The target is interleukin-6 receptor subunit beta-like.

Target sequence: MLKLQFWLVQALVIFLTAESLGELLEPCGYISPESPVVQRGSNFTAVCVLKEKCMDYFHVNASYIVWKTNHFAVPKEQYAIVNRTASSVTFTNVGSLNVQLTCNILTYGQIEQNVYGINILSG

Starting antibody Fv, numbered sequentially along each chain: VH: EVKLVESGGGLVQPGGSLRLACATSGFTFSDYNMSWVRQPPGKALEWLGFILRELYHETTEYSASVKGRFTISRDNSQSSLYLQMNTLRAEDSATYYCARGAKYILGLLEYWGQGTLVTVSA VL: DIVMTQSPSSLAVSAGEKVTMNCKSSQSLLNEDSGLNSLAWYQQKPGQSPKLLIYWASTRHSGVPDRFTGSGSGTDFALTISSVQAEDLAVYYCKQYMKQLTFGGGTKLEIK

In silico complex, binder last:
Amino acid sequence: MLKLQFWLVQALVIFLTAESLGELLEPCGYISPESPVVQRGSNFTAVCVLKEKCMDYFHVNASYIVWKTNHFAVPKEQYAIVNRTASSVTFTNVGSLNVQLTCNILTYGQIEQNVYGINILSG
Amino acid sequence: EVKLVESGGGLVQPGGSLRLACATSGFTFSDYNMSWVRQPPGKALEWLGFILRELYHETTEYSASVKGRFTISRDNSQSSLYLQMNTLRAEDSATYYCARGAKYILGLLEYWGQGTLVTVSA
Amino acid sequence: DIVMTQSPSSLAVSAGEKVTMNCKSSQSLLNEDSGLNSLAWYQQKPGQSPKLLIYWASTRHSGVPDRFTGSGSGTDFALTISSVQAEDLAVYYCKQYMKQLTFGGGTKLEIK
């Protein structure tokens, strides 16, 4: 009698946990370029583009994007809002480092959703 | 013990300015989003805006009723929140509360100060 | 903006009675991915600042007595007090956090 109910409850729990991790469903957007190799001392710009479906669902736009390197927020002075769907971030005089760059979006009711992540290699 | 104490309220003429402060203790201030909320005497609560925690680059948002006139700022080294109010109007008369946001739920106001009264009168 | 409408605006009951007050939003507060409703209830006793009672429509905040129950989903929500006590004299506000925050007009509860 309750086997279907148990399965539905299990699916809901899995769905809720995946939603809190931000990885079960397709990404809310992407970062371009995806696999950058940056020369030491050069400048680097990345663009995060949100999907319309995600913006509509969370009632947000590119002004809610937070850029992070290795889980730390990038200074806001390095951001630019390209348009309603996209934000750019610029790093100048890149040193020798291997950093994870993430695009995240602040959503009401839940502090943050990871949109996309890339690794930046500099040589 | 989480503690929030507002100060700086008082009587001010229309068109004037006033700066409110919220001194906090009992928690790591820089880890929390902070909001200002007001309540005119005998009336409902009205959210005015927030300032996000240090991790989110202290991004601010304002309600339409105060955007352009009020500025929220914070000093993490002093564990203090501020509200700069400019071009004050009679309808800005209210008790002003600071509130600490829940750490993991944007928009949930967990702890409140006792409020400071602002009266805008000719 | 999401408009929050509370009803009734006031009510009076005897101690020990059950009360239900309602909150209606102009837009759905249900996040369909999480199944969570971005609705909170606050209690404001006379001369005091607001106190968080309920969040996610039905989750009690720490220290809130079991007699307070939140319910509802989407656009229609309720706060129920199963056996009202003298210290429950207050104005009760619902608040949405699906977007920029808005409060309802409040329901004033008086004890006869």

All structures and binding effects here are predicted by computer, not measured in a laboratory.

Problem: Give a verdict on VH Tyr56→Trp: is predicted binding tighter, looser or the same?

Solution: Looser. The tyrosine lies against target Val66, Leu106 and Glu112, whereas the mutant cannot be placed reliably on the target. The larger ring may not fit. The starting design remains the parent sequence.

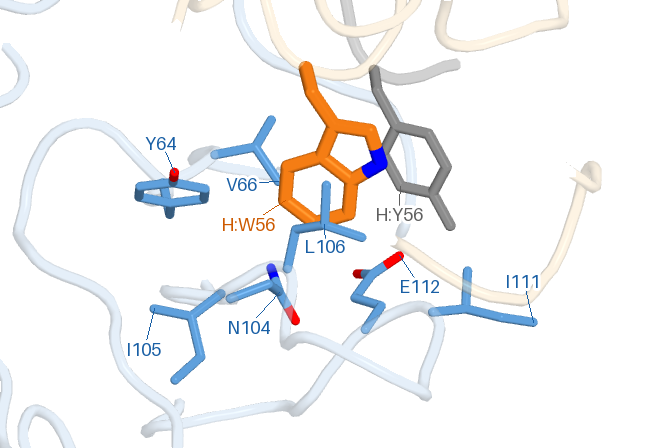
VH Tyr56→Trp near target Val66, Leu106 and Glu112, with the old side chain gray, the new one orange and target residues blue. Here and below, any dashes link polar atoms that lie close in one sampled model; only those that persist from model to model count as bonds in the text.

Problem: In what direction, if any, would VL Leu36→Arg move modelled binding?

Solution: Sharply upward. Neither side chain holds a lasting contact with the target. Elsewhere, VL Trp56 meets target Gly109 and VL Asp33 loses a hydrogen bond to target Tyr57, shifts that hardly explain so large a gain. This mutant becomes the parent sequence.

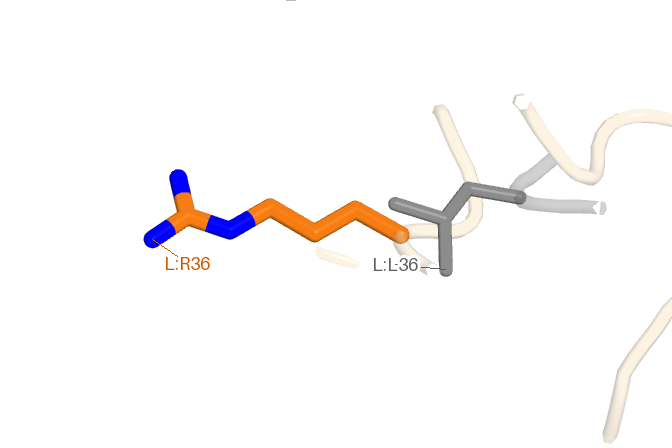
VL Leu36→Arg, with no target residue near enough to draw.

Problem: Tell me whether the VL Tyr97→Thr mutant is expected to gain or lose affinity.

Solution: Neither; it stays about level. Tyrosine rests on target Gly109, while threonine makes a backbone-to-backbone hydrogen bond with it. Contacts gained by CDR-H2 may offset those lost by VH Phe50 and VL Trp56. The parent sequence stands.

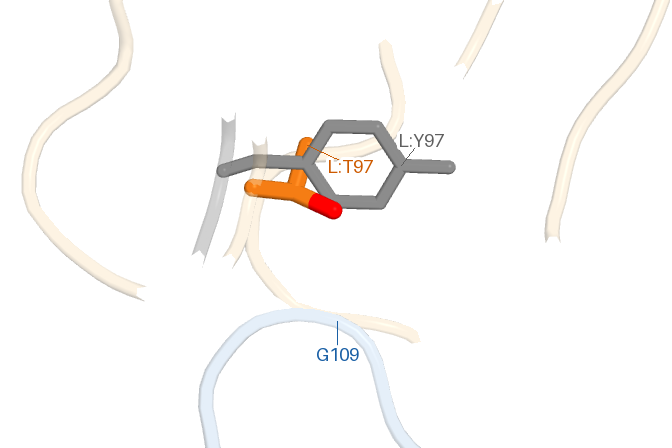
VL Tyr97→Thr beside target Gly109.

Problem: Do VL Glu32→Arg, Asp33→Asn and Tyr97→Thr together make predicted binding tighter, looser or the same?

Solution: Tighter. VL Glu32 and Asp33 only graze the target. Now VL Arg32 forms a salt bridge with target Glu23 and a backbone hydrogen bond to target Tyr57, VL Asn33 leans on target Phe58, and VL Thr97 again bonds to target Gly109. Shedding negative charge near an acidic residue may help, though this mutant alone cannot assign credit. All three changes are kept.

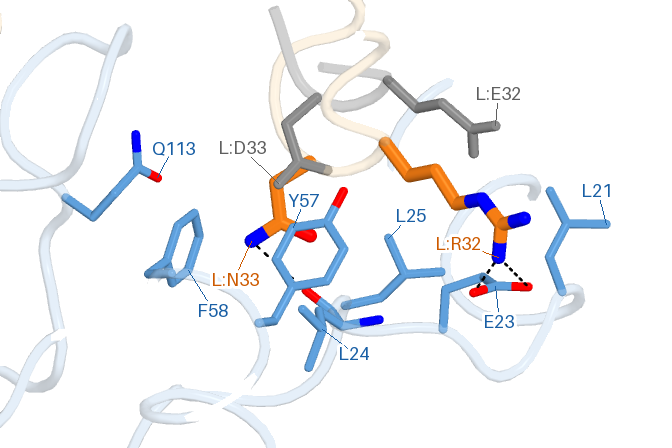
VL Asp33→Asn and Glu32→Arg near target Glu23, Tyr57 and Phe58.

Problem: Which way, if any, would VH Phe50→Leu with VL Arg32→Ser and Lys99→Tyr move computed binding?

Solution: It stays roughly put. VH position 50 keeps target Tyr108 but loses target Tyr64. VL Ser32 trades the salt bridge for another hydrogen bond to target Tyr57. VL Tyr99 retains target His59 and reaches target Tyr108, which VL Leu101 releases. These exchanges may cancel, and none is kept.

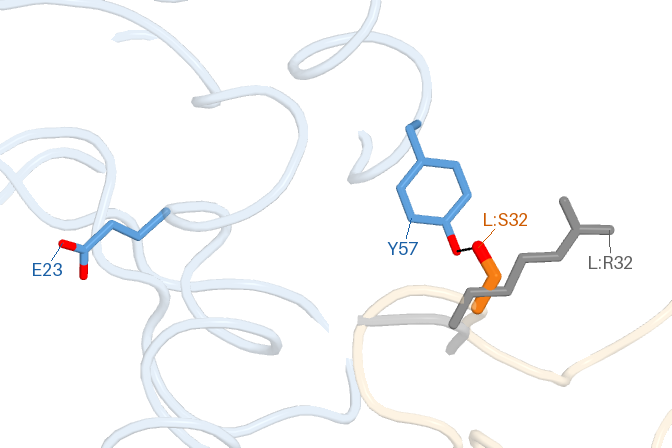
VL Arg32→Ser near target Glu23 and Tyr57.

Problem: Does the VH Tyr104→Arg mutant gain or lose predicted affinity?

Solution: Neither, to any clear degree. Tyrosine skims target Gln110, Ile111 and Glu112. Arginine bonds to that glutamate backbone to backbone, with no salt bridge, so its charge seems to add little. The parent sequence stays.

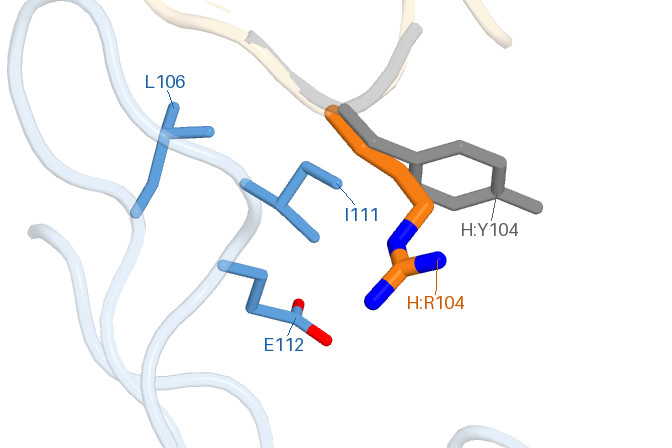
VH Tyr104→Arg near target Leu106, Ile111 and Glu112.

Problem: Give a verdict on VH Tyr104→Gly with VL Asn33→Asp and Thr97→Tyr: tighter, looser or the same in the model?

Solution: Looser. VH position 104 stays marginal. VL position 33 shifts from target Phe58 to target Leu24, VL position 97 loses its hydrogen bond to target Gly109, and the VL Arg32 salt bridge breaks. The restored negative charge or glycine's flexibility could be responsible. The changes are dropped.

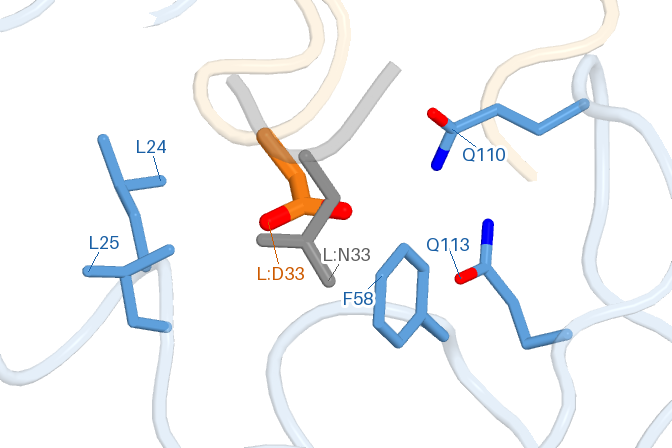
VL Asn33→Asp near target Leu24, Phe58 and Gln113.

Problem: In what direction, if any, would VL Arg32→Glu move predicted binding?

Solution: No clear direction. The salt bridge to target Glu23 goes, while the backbone hydrogen bond to target Tyr57 survives. The bridge thus looks dispensable. Since VL Thr97 alone is also neutral, the earlier three-change gain probably comes from VL Asn33, perhaps together with that threonine. The parent sequence keeps arginine.

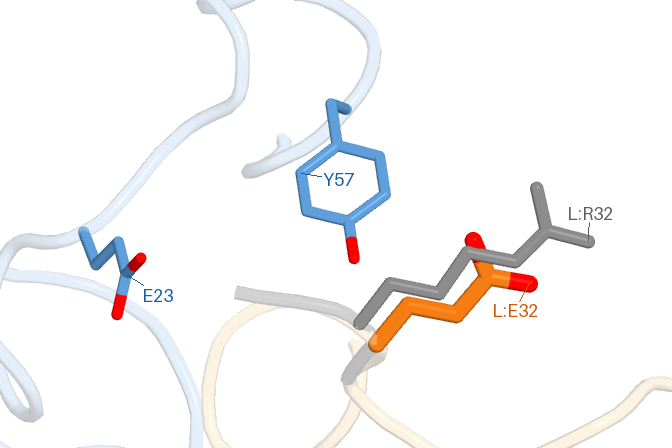
VL Arg32→Glu near target Glu23 and Tyr57.

Problem: Tell me whether a mutant with VH Leu52→Val, VH Leu106→Ile and VL Arg32→Leu gains or loses computed affinity.

Solution: It loses a great deal. VH Leu52 sits against target Tyr64 and Leu106, but the shorter valine scarcely reaches the latter. The backbone hydrogen bond at VH position 106 moves from target Gly109 to target Thr107. VL Leu32 swaps polar bonds for contact with target Ser20, Leu21 and Leu24. Poorer hydrophobic packing or a displaced CDR-H3 may be the cause. Nothing is kept.

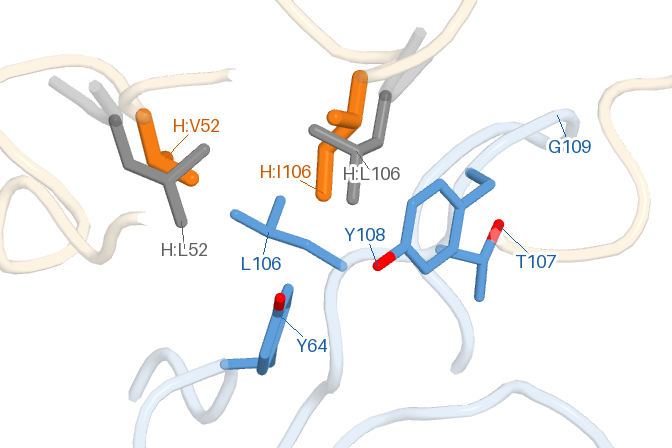
VH Leu106→Ile and Leu52→Val near target Tyr64, Leu106, Thr107 and Gly109.

Problem: With VH Tyr56→Val, is binding expected to be tighter, looser or the same?

Solution: About the same. Tyrosine covers target Tyr64, Ile65, Val66 and Leu106 and hydrogen-bonds to target Glu112, while valine only brushes the surface. A new salt bridge from VH Arg53 to target Glu112 may compensate. The parent sequence keeps tyrosine.

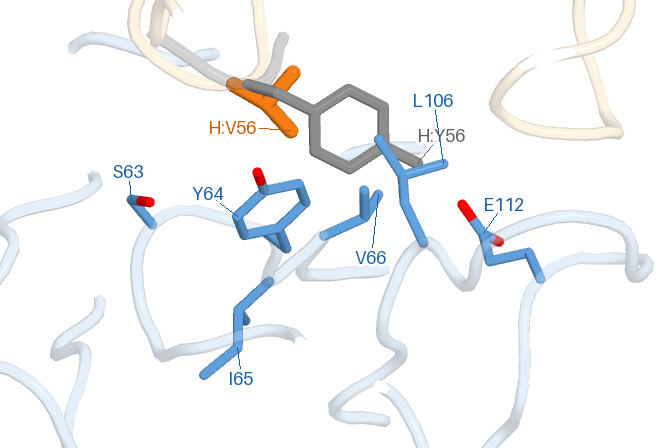
VH Tyr56→Val near target Tyr64, Val66 and Glu112.

Problem: Which way, if any, would VL Ser38→Asn move modelled binding?

Solution: It hardly moves. Serine is just within reach of target Tyr108 and Gly109. The longer asparagine touches that glycine and hydrogen-bonds to target Gln110, but VL Leu101 leaves target Tyr108 and VL Arg32 loses its salt bridge, perhaps evening things out. The change is not adopted.

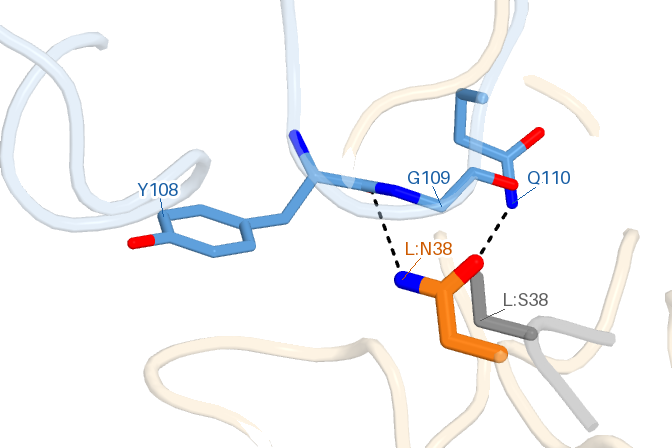
VL Ser38→Asn near target Tyr108, Gly109 and Gln110.

Problem: Does the VL Met98→Arg mutant gain or lose predicted affinity?

Solution: It gains. Methionine makes only glancing contact with target Tyr57, His59 and Tyr108. Arginine lies along target Tyr57 and hydrogen-bonds to its backbone, so a long side chain ending in hydrogen-bond donors seems to suit this spot. The gain comes despite loss of the VL Arg32 salt bridge. This mutant becomes the parent sequence.

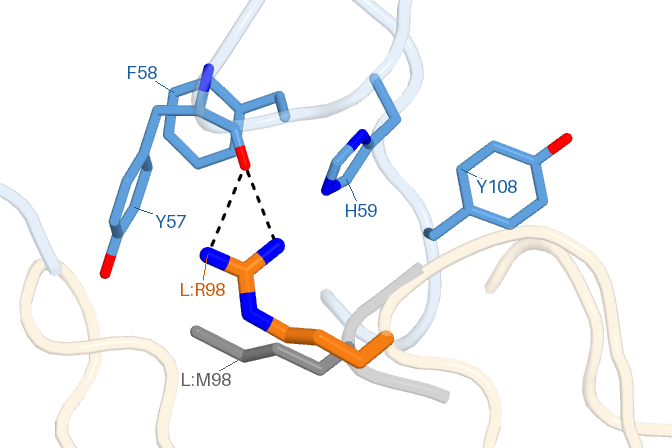
VL Met98→Arg near target Tyr57, His59 and Tyr108.

Problem: Give a verdict on VH Phe50→Tyr, VH Leu52→Tyr and VL Gln100→His: tighter, looser or the same predicted binding?

Solution: Much looser. In the parent sequence, VH Phe50 and Leu52 nestle among target Tyr64, Leu106 and Tyr108, while VL Gln100 is peripheral. The mutant has no dependable modelled position, so crowding by the larger, more polar tyrosines is only a guess. The changes are discarded.

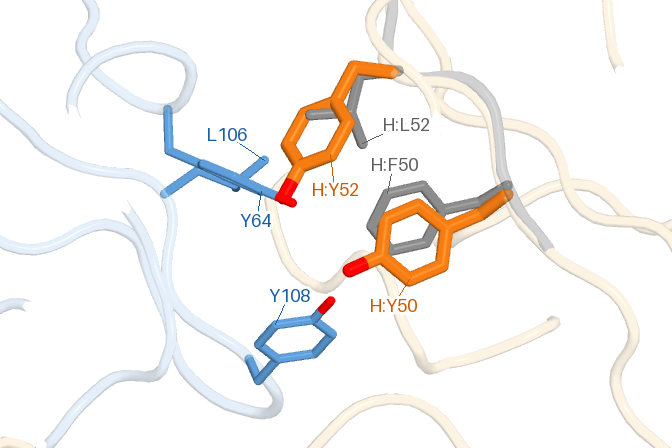
VH Leu52→Tyr and Phe50→Tyr laid onto the parent's pose, near target Tyr64, Leu106 and Tyr108.

Problem: In what direction, if any, would VH Tyr56→Met, Thr59→Gln and Leu106→Ile move computed binding?

Solution: Steeply downward. VH Met56 keeps tyrosine's nonpolar contacts but lacks its bond to target Glu112. VH Gln59 turns a simple contact with target Ser63 into a hydrogen bond. VH Ile106 keeps leucine's partners and adds a backbone bond to target Thr107. These contacts do not explain the drop. Both mutants carrying VH Ile106 fare far worse, hinting that branching near the backbone strains the loop, but neither isolates it. The parent sequence stands.

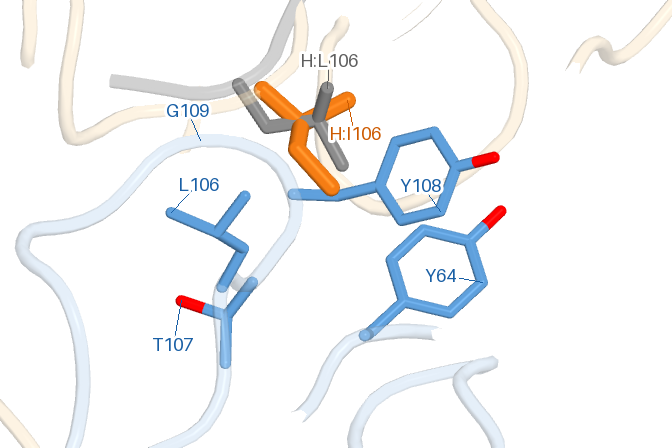
VH Leu106→Ile near target Tyr64, Thr107, Tyr108 and Gly109.

The best design carries VL Glu32→Arg, Asp33→Asn, Leu36→Arg, Tyr97→Thr and Met98→Arg, with VH unchanged. It is predicted to bind far better than the start, with moderate confidence in the modelled interface.

Final sequence: VH: EVKLVESGGGLVQPGGSLRLACATSGFTFSDYNMSWVRQPPGKALEWLGFILRELYHETTEYSASVKGRFTISRDNSQSSLYLQMNTLRAEDSATYYCARGAKYILGLLEYWGQGTLVTVSA VL: DIVMTQSPSSLAVSAGEKVTMNCKSSQSLLNRNSGRNSLAWYQQKPGQSPKLLIYWASTRHSGVPDRFTGSGSGTDFALTISSVQAEDLAVYYCKQTRKQLTFGGGTKLEIK

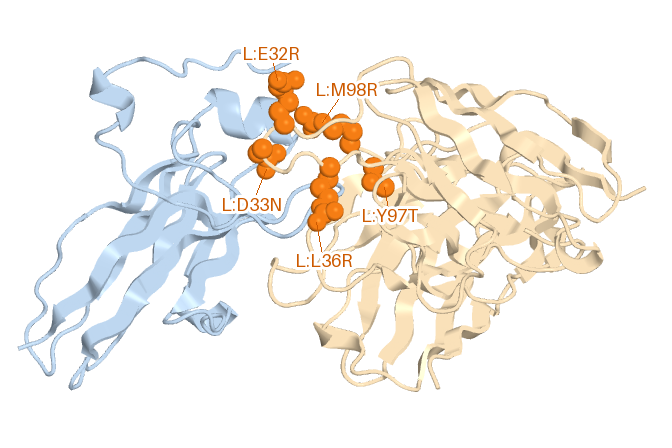
The final complex, with the target pale blue, the binder pale orange and the changed side chains as orange spheres.

The predictions favor a hydrophobic center, with VH Phe50, Leu52 and Leu106 against target Tyr64, Leu106 and Tyr108, and backbone hydrogen bonds from VH Leu106 and VL Thr97 to target Gly109. Around it they favor arginine at VL 98 to reach target Tyr57, probably neutral asparagine at VL 33 beside target Phe58, and arginine at VL 36, whose large benefit is unexplained. VL 32 accepts either charge, VH 104 tyrosine or arginine, and VH 56 tyrosine or valine. They argue against tryptophan at VH 56 and, on the evidence of combined changes only, against resizing VH Leu52 or placing tyrosine at VH 50 or isoleucine at VH 106.